The surface this nanobody covers on its target, spore-associated protein A from Streptosporangiales, consists mostly of β-strands with some adjoining loops. It mixes aromatic side chains with small polar ones. Every structure and every effect on binding described here comes from computation, and none has been measured.

Target: MRSKRMTAAGAAAVTAASVLTLGAPPANAAGPCGAGYSRIDVYNIGDSFKVGSIELYYNSSNGKNCALTYGTDPGVAGWKQIIMYATDGSTVSVHDDGAYKYYAGPVYLEAKGKCLNLTGGIFSSRSYYRNVKKVHCG

Starting nanobody: QVQLQESGGGLVQPGGSLRLSCAASGSVSSIVNSGWYRQAPGKQRELVAAIFRGGRTYYADSVKGRFTISRDNAKNTVYLQMNSLKPEDTAVYYCTAYDPLDFTEYWGQGTQVTVSS

A model of the two together, with the target as the first chain:
């Protein structure tokens, strides 16, 4: 059973905090995509009730998009998948999937001047897909 | 567009084995997930097994240790090896494939598996 936590921020922690007493520890890294990323959309996965979600983040300093697929049962391993790609005829896509406790991803893609397509997958008694077409076109 | 064709179903005694095949044709290069569902009379379809990009697999608890999903990319064919079959495995088995480029989950027509003495 593999656990995947929101560690993109981590870096830590950066360690750094408690090893120095010269001032306040560094702030915790923001969000699951790391410093500089802000959440710009959330898309639910499920038919009659929510079984997961896609979170989409953007960093205006580096122009990259970041996406994750979360389940609804934190700490309970289940198969999750995130796929993201640009719609401009590019075939470059970013993927993550596995039996994760919390989420698939983060995955990152620079798509300046392009739109994104996303798929989030949750797999249990059936396959649940959320398809997100042609979003964040800039 | 993708077409899926199942084969290998049939009648088998309890404890027996069958191997299902699912041949994919058409625009198959962008398929990232393949899988098998089954539907018994009077029941909802359930996901039995899936194989993902990179070869990782998922199994329903009811078939773990008895069923094995595999893929032959050269033949664009996905297999379900079903061992130690039980009457409870009696169902129509459907092959599926997911293509993220057209956001479509494709389905075969199904093949009957009957486990009976």
């Amino acid at each position: 059973m593999r656990s995947k936590r929101m560690t993109a921020a981590g870096a830590a922690a950066v360690t750094a905090a408690s090893v120095l007493t010269l001032g306040a520890p560094p702030a915790n890294a923001a969000g699951p995509c790391g410093a500089g990323y802000s959440r710009i959309d959330v898309y639910n996965i499920g038919d009659s009730f929510k079984v997961g979600s896609i979170e989409l983040y953007y960093n205006s300093s580096n122009g990259k998009n970041c996406a994750l697929t979360y389940g609804t049962d934190p700490g309970v391993a289940g198969w999750k998948q995130i796929i993201m790609y640009a719609t401009d005829g590019s075939t470059v896509s970013v993927h993550d999937d596995g039996a994760y406790k919390y989420y698939a991803g983060p995955v990152y893609l620079e798509a300046k001047g392009k739109c994104l397509n996303l798929t989030g997958g949750i797999f249990s008694s059936r396959s649940y897909y959320r398809n997100v077409k042609k979003v964040h076109c800039g | 567009q993708v077409q899926l064709q199942e084969s290998g179903g049939g009648l088998v005694q309890p404890g027996g084995s069958l191997r299902l095949s699912c041949a994919a044709s058409g625009s198959v290069s962008s398929i990232v997930n393949s899988g098998w569902y089954r539907q018994a009379p009077g029941k909802q379809r359930e996901l039995v097994a899936a194989i993902f990009r990179g070869g990782r697999t998922y199994y329903a608890d009811s078939v773990k240790g008895r069923f094995t999903i595999s893929r032959d990319n050269a033949k664009n064919t996905v297999y379900l090896q079903m061992n130690s079959l039980k009457p409870e495995d009696t169902a129509v088995y459907y092959c599926t494939a997911y293509d993220p480029l057209d956001f479509t989950e494709y389905w075969g027509q199904g093949t009957q598996v009957t486990v009976s003495s």

Residues are numbered sequentially along each chain, not by an antibody scheme. Each trial makes replacements in the binder and is compared with the reference, the best design up to that point.

Problem: Trial 1 changes Val32 to His in CDR1 and Tyr98 to Ile in CDR3. Is this variant predicted to hold the target more tightly?

Solution: Seemingly not; its grip loosens greatly. Val32 only grazes the target's Gln81 and Ile83, whereas Tyr98 hydrogen-bonds to the target's Thr119 and Asn131 and rests against Thr119 and Tyr129. Isoleucine cannot supply those bonds, but the variant has no reliable modelled position on the target, and either replacement could be responsible.

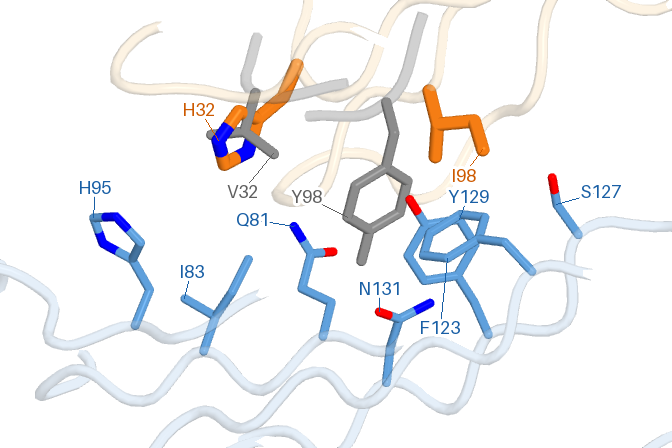
Tyr98 to Ile and Val32 to His near the target's Gln81, Ile83, Tyr129 and Asn131, with old side chains gray, new ones orange and target residues blue. Dashes in these pictures mark polar contacts in a single prediction; only those that persist from model to model count as bonds in the text.

Problem: Would you keep or drop Phe103 to Leu, in CDR3?

Solution: Drop it; predicted binding suffers badly. Phe103 lies against the target's Asn117, Asn131, Val132 and Lys133, and its backbone hydrogen-bonds to Asn131. With leucine, the binder cannot be placed with confidence. Both side chains are hydrophobic, so this patch may need the breadth of a flat ring.

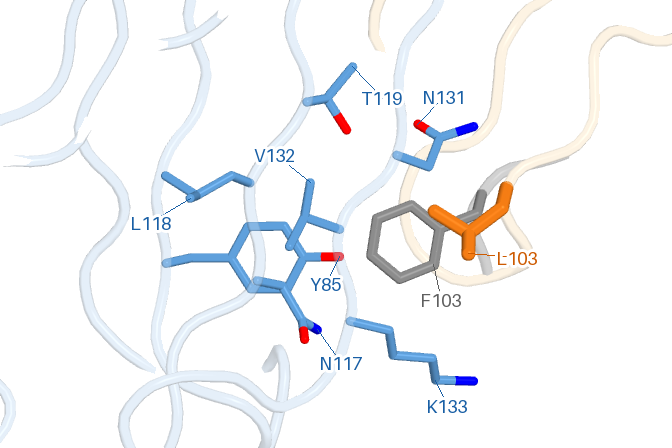
Phe103 to Leu beside the target's Asn117, Asn131, Val132 and Lys133.

Problem: How would you rate Tyr58 to Ser, in CDR2, for its expected effect on binding?

Solution: Beneficial, most likely. Tyr58 leans on the target's Ser124 and hydrogen-bonds to its backbone. Serine gives up both interactions and touches the target's Trp79 instead. That exchange does not clearly explain the gain, though it suggests the bond is dispensable. The Ser58 variant becomes the reference.

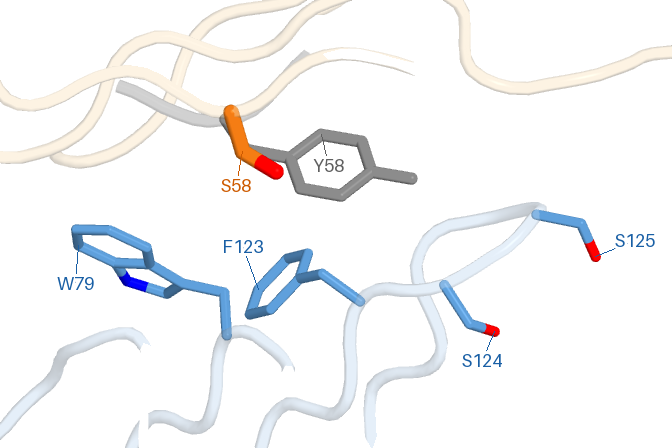
Tyr58 to Ser near the target's Trp79, Phe123 and Ser124.

Problem: With Val32 to Phe in CDR1, does the binder gain or lose predicted affinity?

Solution: It gains. Where valine hardly reaches the target's Gln81 and Ile83, phenylalanine settles against Ile83 and His95. The binder's Phe52 also picks up contact with the target's Asp97, while the binder's Arg53 loses its hydrogen bond and packing with His95. Covering this underused surface with a large nonpolar ring apparently outweighs that loss. Phe32 joins Ser58 in the reference.

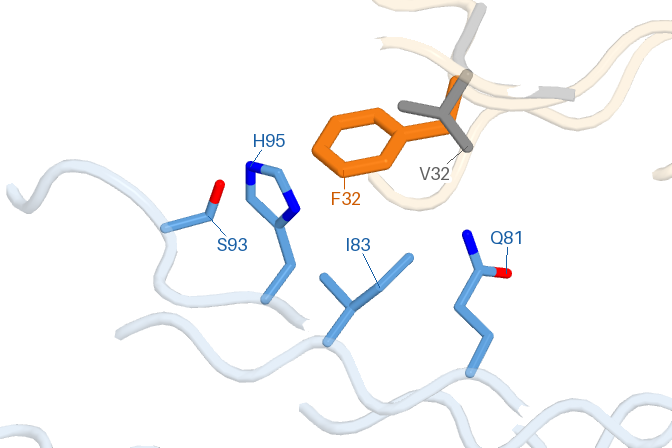
Val32 to Phe beside the target's Gln81, Ile83 and His95.

Problem: Relative to the reference, would Tyr98 to Phe in CDR3 be expected to raise or lower binding?

Solution: Lower it sharply, most likely. Phenylalanine keeps the ring that meets the target's Thr119 and Tyr129 but lacks the hydroxyl for hydrogen bonding to Thr119 and Asn131. No trustworthy arrangement of the complex emerges. Since only one oxygen has been removed, those bonds look central to seating the binder.

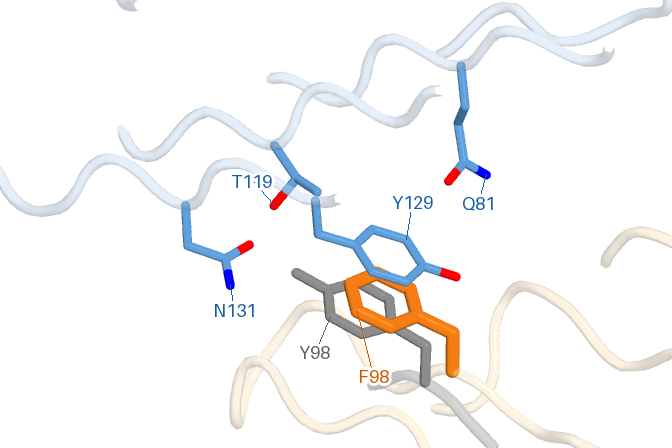
Tyr98 to Phe among the target's Thr119, Tyr129 and Asn131.

Problem: Trial 6 repeats Phe103 to Leu, now with Phe32 and Ser58 present. Does the modelled complex hold together more tightly?

Solution: Seemingly not; the grip is far looser. In the reference, Phe103 covers the target's Asn117, Asn131 and Lys133 and keeps its backbone bond to Asn131. Leucine again leaves the binder's position uncertain, so the gains elsewhere do not appear to compensate for this ring.

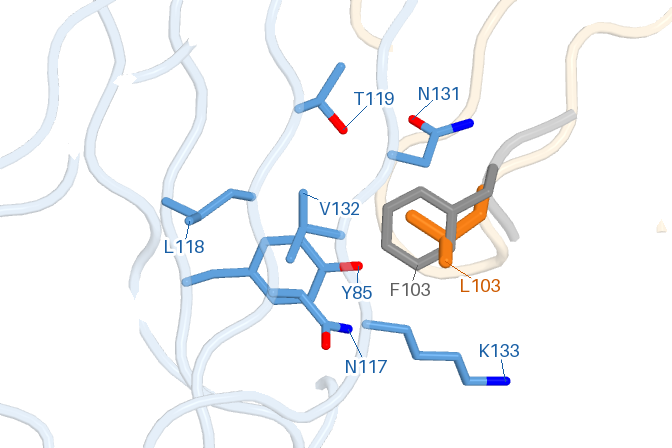
Phe103 to Leu near the target's Asn117, Asn131 and Lys133.

Problem: Would you keep a variant that combines Ser58 to Arg in CDR2 with Phe103 to Pro in CDR3?

Solution: Drop it; binding is predicted to suffer severely. Arginine puts a long, charged side chain where serine meets the target's Trp79. Proline removes the ring lying across the target's Asn117, Asn131 and Lys133, and has no backbone NH to donate a hydrogen bond. The leucine results make position 103 the likelier cause, but with two replacements and no dependable structure, arginine's effect is unknown.

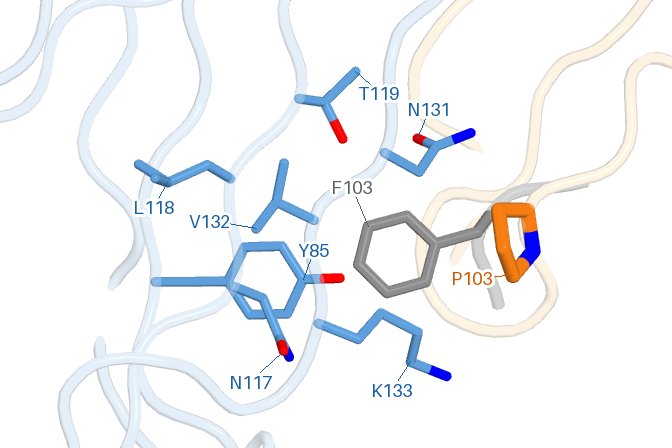
Phe103 to Pro beside the target's Asn117, Asn131 and Lys133.

Problem: What rating does Pro100 to Ala, in CDR3, earn for predicted binding?

Solution: Neutral, most likely. Proline touches the target's Ile83 and makes a backbone hydrogen bond to its Tyr85. Alanine loses the first contact and retains the second, which suggests the proline ring adds little. The reference keeps Pro100.

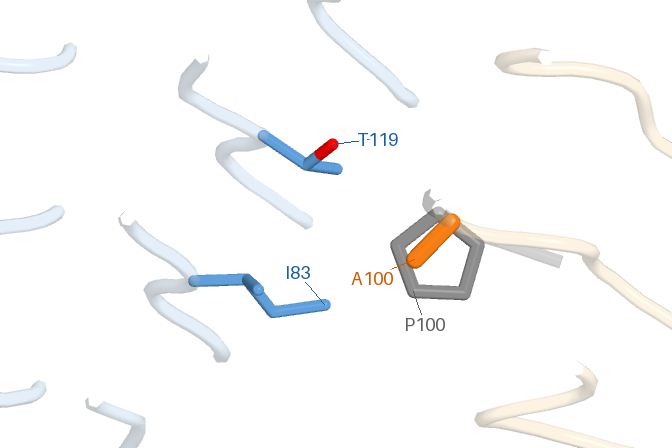
Pro100 to Ala near the target's Ile83 and Thr119.

Problem: Is affinity expected to be gained or lost with Arg56 to Ile in CDR2 and Leu101 to Ala in CDR3?

Solution: Lost, by a wide margin. Arg56 lies against the target's Trp79, though close to the like charge of the target's Arg2; isoleucine merely brushes Asp97. Leu101 rests on the target's Tyr85, which alanine scarcely reaches. The binder's Leu47 also loses contact with the target's Arg126, and Phe103 loses its backbone bond to Asn131. Any relief from charge repulsion seems outweighed by lost packing, although the two replacements cannot be judged separately.

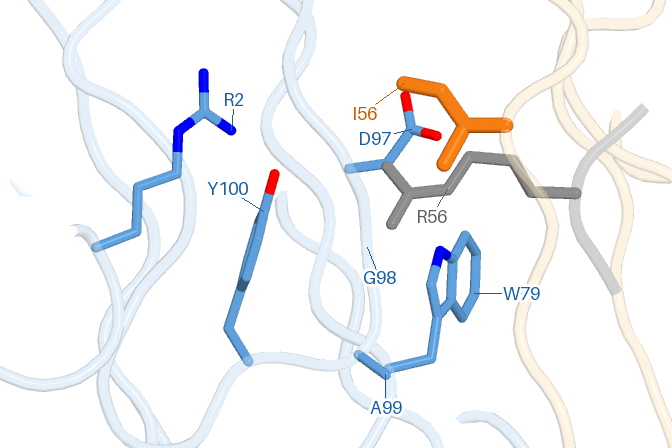
Arg56 to Ile near the target's Arg2, Trp79 and Asp97.

Problem: Should Asn33 to Ser in CDR1, together with Tyr98 to Phe in CDR3, raise or lower predicted binding?

Solution: Lower it greatly, most likely. Asn33 hydrogen-bonds to the target's Gln81 and Tyr129, a span the shorter serine may not bridge, and Phe98 lacks the hydroxyl that serves Thr119 and Asn131. The complex has no convincing modelled form. Phe98 alone already does this, so the trial says little about Ser33.

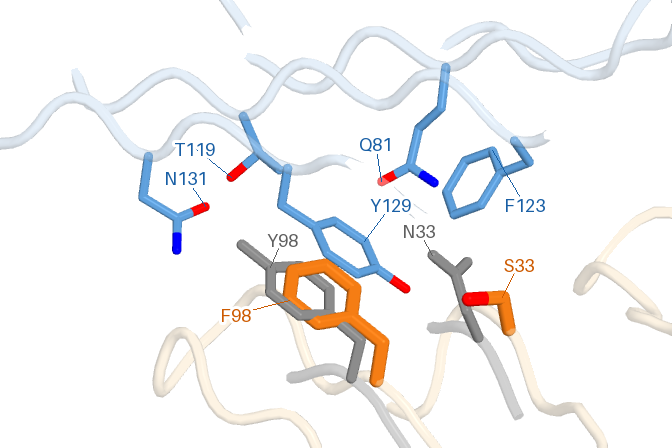
Tyr98 to Phe and Asn33 to Ser among the target's Gln81, Thr119, Tyr129 and Asn131.

Problem: Does Phe32 to Leu, in CDR1, give a tighter predicted hold on the target?

Solution: Seemingly not; the hold weakens drastically. Phe32 spans the target's Ile83 and His95, whereas the leucine variant cannot be positioned reliably. Ring shape may matter more than hydrophobicity alone. Even so, the smaller valine supports a complex in earlier designs, so the contacts do not explain the size of this drop.

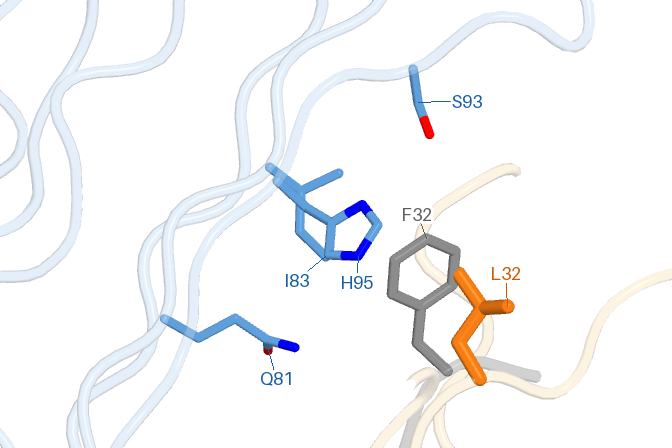
Phe32 to Leu beside the target's Ile83 and His95.

Problem: Is Leu101 to Met, in CDR3, one to keep or to drop?

Solution: Either way; predicted binding hardly shifts. Methionine lies on the target's Tyr85 as leucine does, and the two similarly sized nonpolar side chains seem to cover that ring equally well. Leu101 stays in the reference.

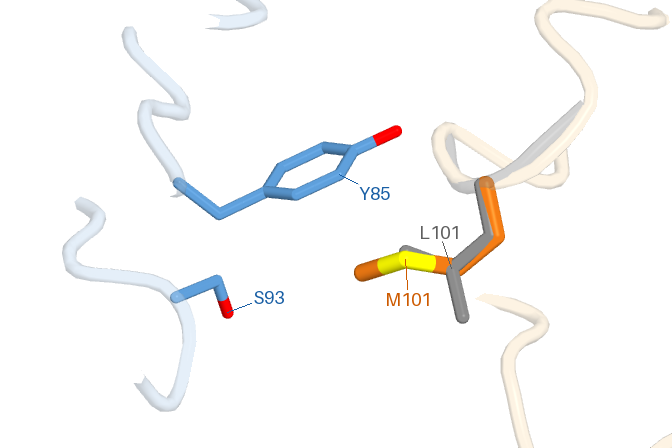
Leu101 to Met near the target's Tyr85 and Ser93.

Problem: How would you rate Ser58 to Tyr in CDR2, paired with Leu101 to Phe in CDR3?

Solution: Beneficial for predicted binding, most likely. Serine touches only the target's Trp79, while the restored tyrosine contacts Trp79, Phe123 and Ser124 and hydrogen-bonds to the Ser124 backbone. Phe101 keeps contact with the target's Tyr85 and extends to Thr91, and the binder's Phe52 now meets the target's Gln81. Broader aromatic packing plausibly helps, but neither replacement can take the credit alone, particularly as serine outperforms tyrosine in trial 3. Both enter the reference, alongside Phe32.

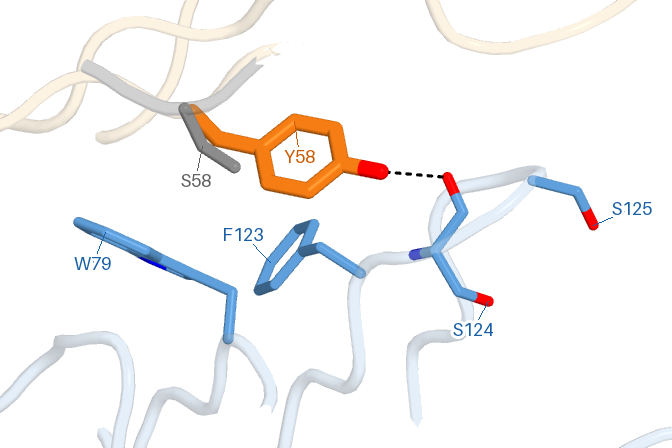
Ser58 to Tyr beside the target's Trp79, Phe123 and Ser124.

Problem: Does Thr57 to Ser, in CDR2, add to or subtract from computed affinity?

Solution: Neither; it is essentially unchanged. Both side chains only skim the target's Trp79, so threonine's extra methyl group probably does little at the interface. The reference retains Thr57.

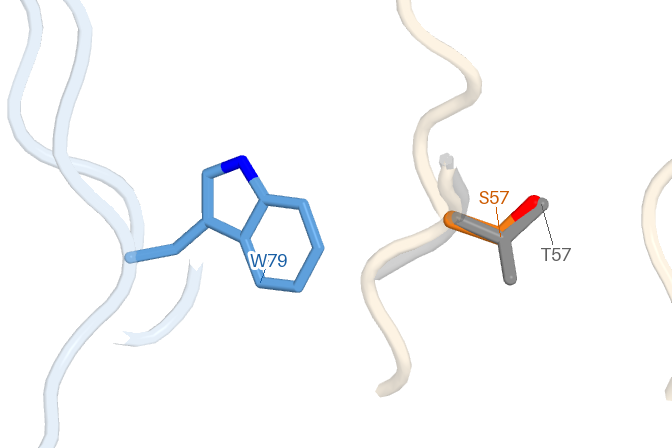
Thr57 to Ser near the target's Trp79.

Problem: Compared with the reference, would Tyr58 to Met in CDR2 be expected to raise or lower binding?

Solution: Neither; it would likely leave binding about the same. Methionine still touches the target's Trp79 and Phe123 but gives up the packing and hydrogen bond with Ser124. The binder's Leu47 and Phe52 also lose contact with the target's Phe123 and Gln81, respectively. These contacts appear expendable, and Tyr58 remains.

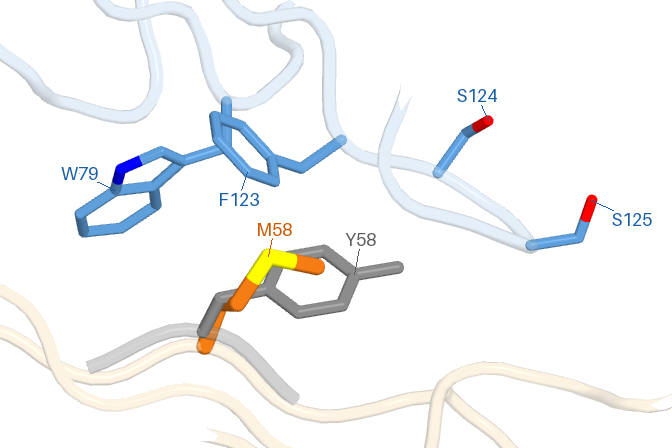
Tyr58 to Met near the target's Trp79, Phe123 and Ser124.

Problem: Is the variant with Tyr58 to Phe, in CDR2, predicted to grip the target more firmly?

Solution: Seemingly not; its grip stays similar. Phenylalanine preserves the packing against the target's Trp79, Phe123 and Ser124, losing only the hydrogen bond to the Ser124 backbone. The same hydroxyl removal is very costly at position 98, which shows how much a hydrogen bond's value depends on its setting. The reference is unchanged.

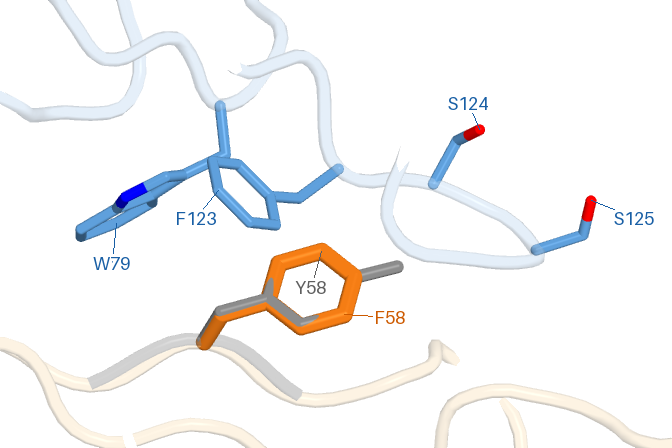
Tyr58 to Phe beside the target's Trp79, Phe123 and Ser124.

The best design overall comes from trial 13 and differs from the start by Val32 to Phe and Leu101 to Phe. Its interface is modelled with confidence, and it is predicted to bind far better than the starting nanobody.

Final nanobody: QVQLQESGGGLVQPGGSLRLSCAASGSVSSIFNSGWYRQAPGKQRELVAAIFRGGRTYYADSVKGRFTISRDNAKNTVYLQMNSLKPEDTAVYYCTAYDPFDFTEYWGQGTQVTVSS

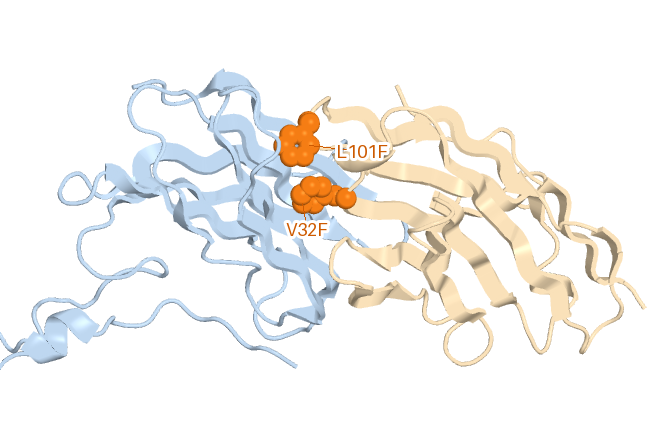
The whole final complex, with the target pale blue, the binder pale orange and the side chains that differ from the start as orange spheres.

Against this target, the predictions favor three binder residues most clearly: Tyr98, with its hydroxyl toward the target's Thr119 and Asn131; Phe103, across Asn117, Asn131 and Lys133; and Phe32, over Ile83 and His95. They also favor a sizeable nonpolar side chain at binder position 101 against the target's Tyr85, with phenylalanine in the best design. Binder positions 57, 58 and 100 look more forgiving.

The best design also retains contacts never tested alone. The binder's Asn33 bonds to the target's Gln81 and Tyr129, its Phe52 and Arg56 meet Trp79 and Asp97, and its framework residues Tyr37 and Leu47 engage the stretch from Phe123 to Ser127.

The predictions argue against removing the Tyr98 hydroxyl, putting leucine at 32 or 103, or shrinking 56 and 101 together. They favor broad rings laid over the target's strands, with that one polar anchor left intact.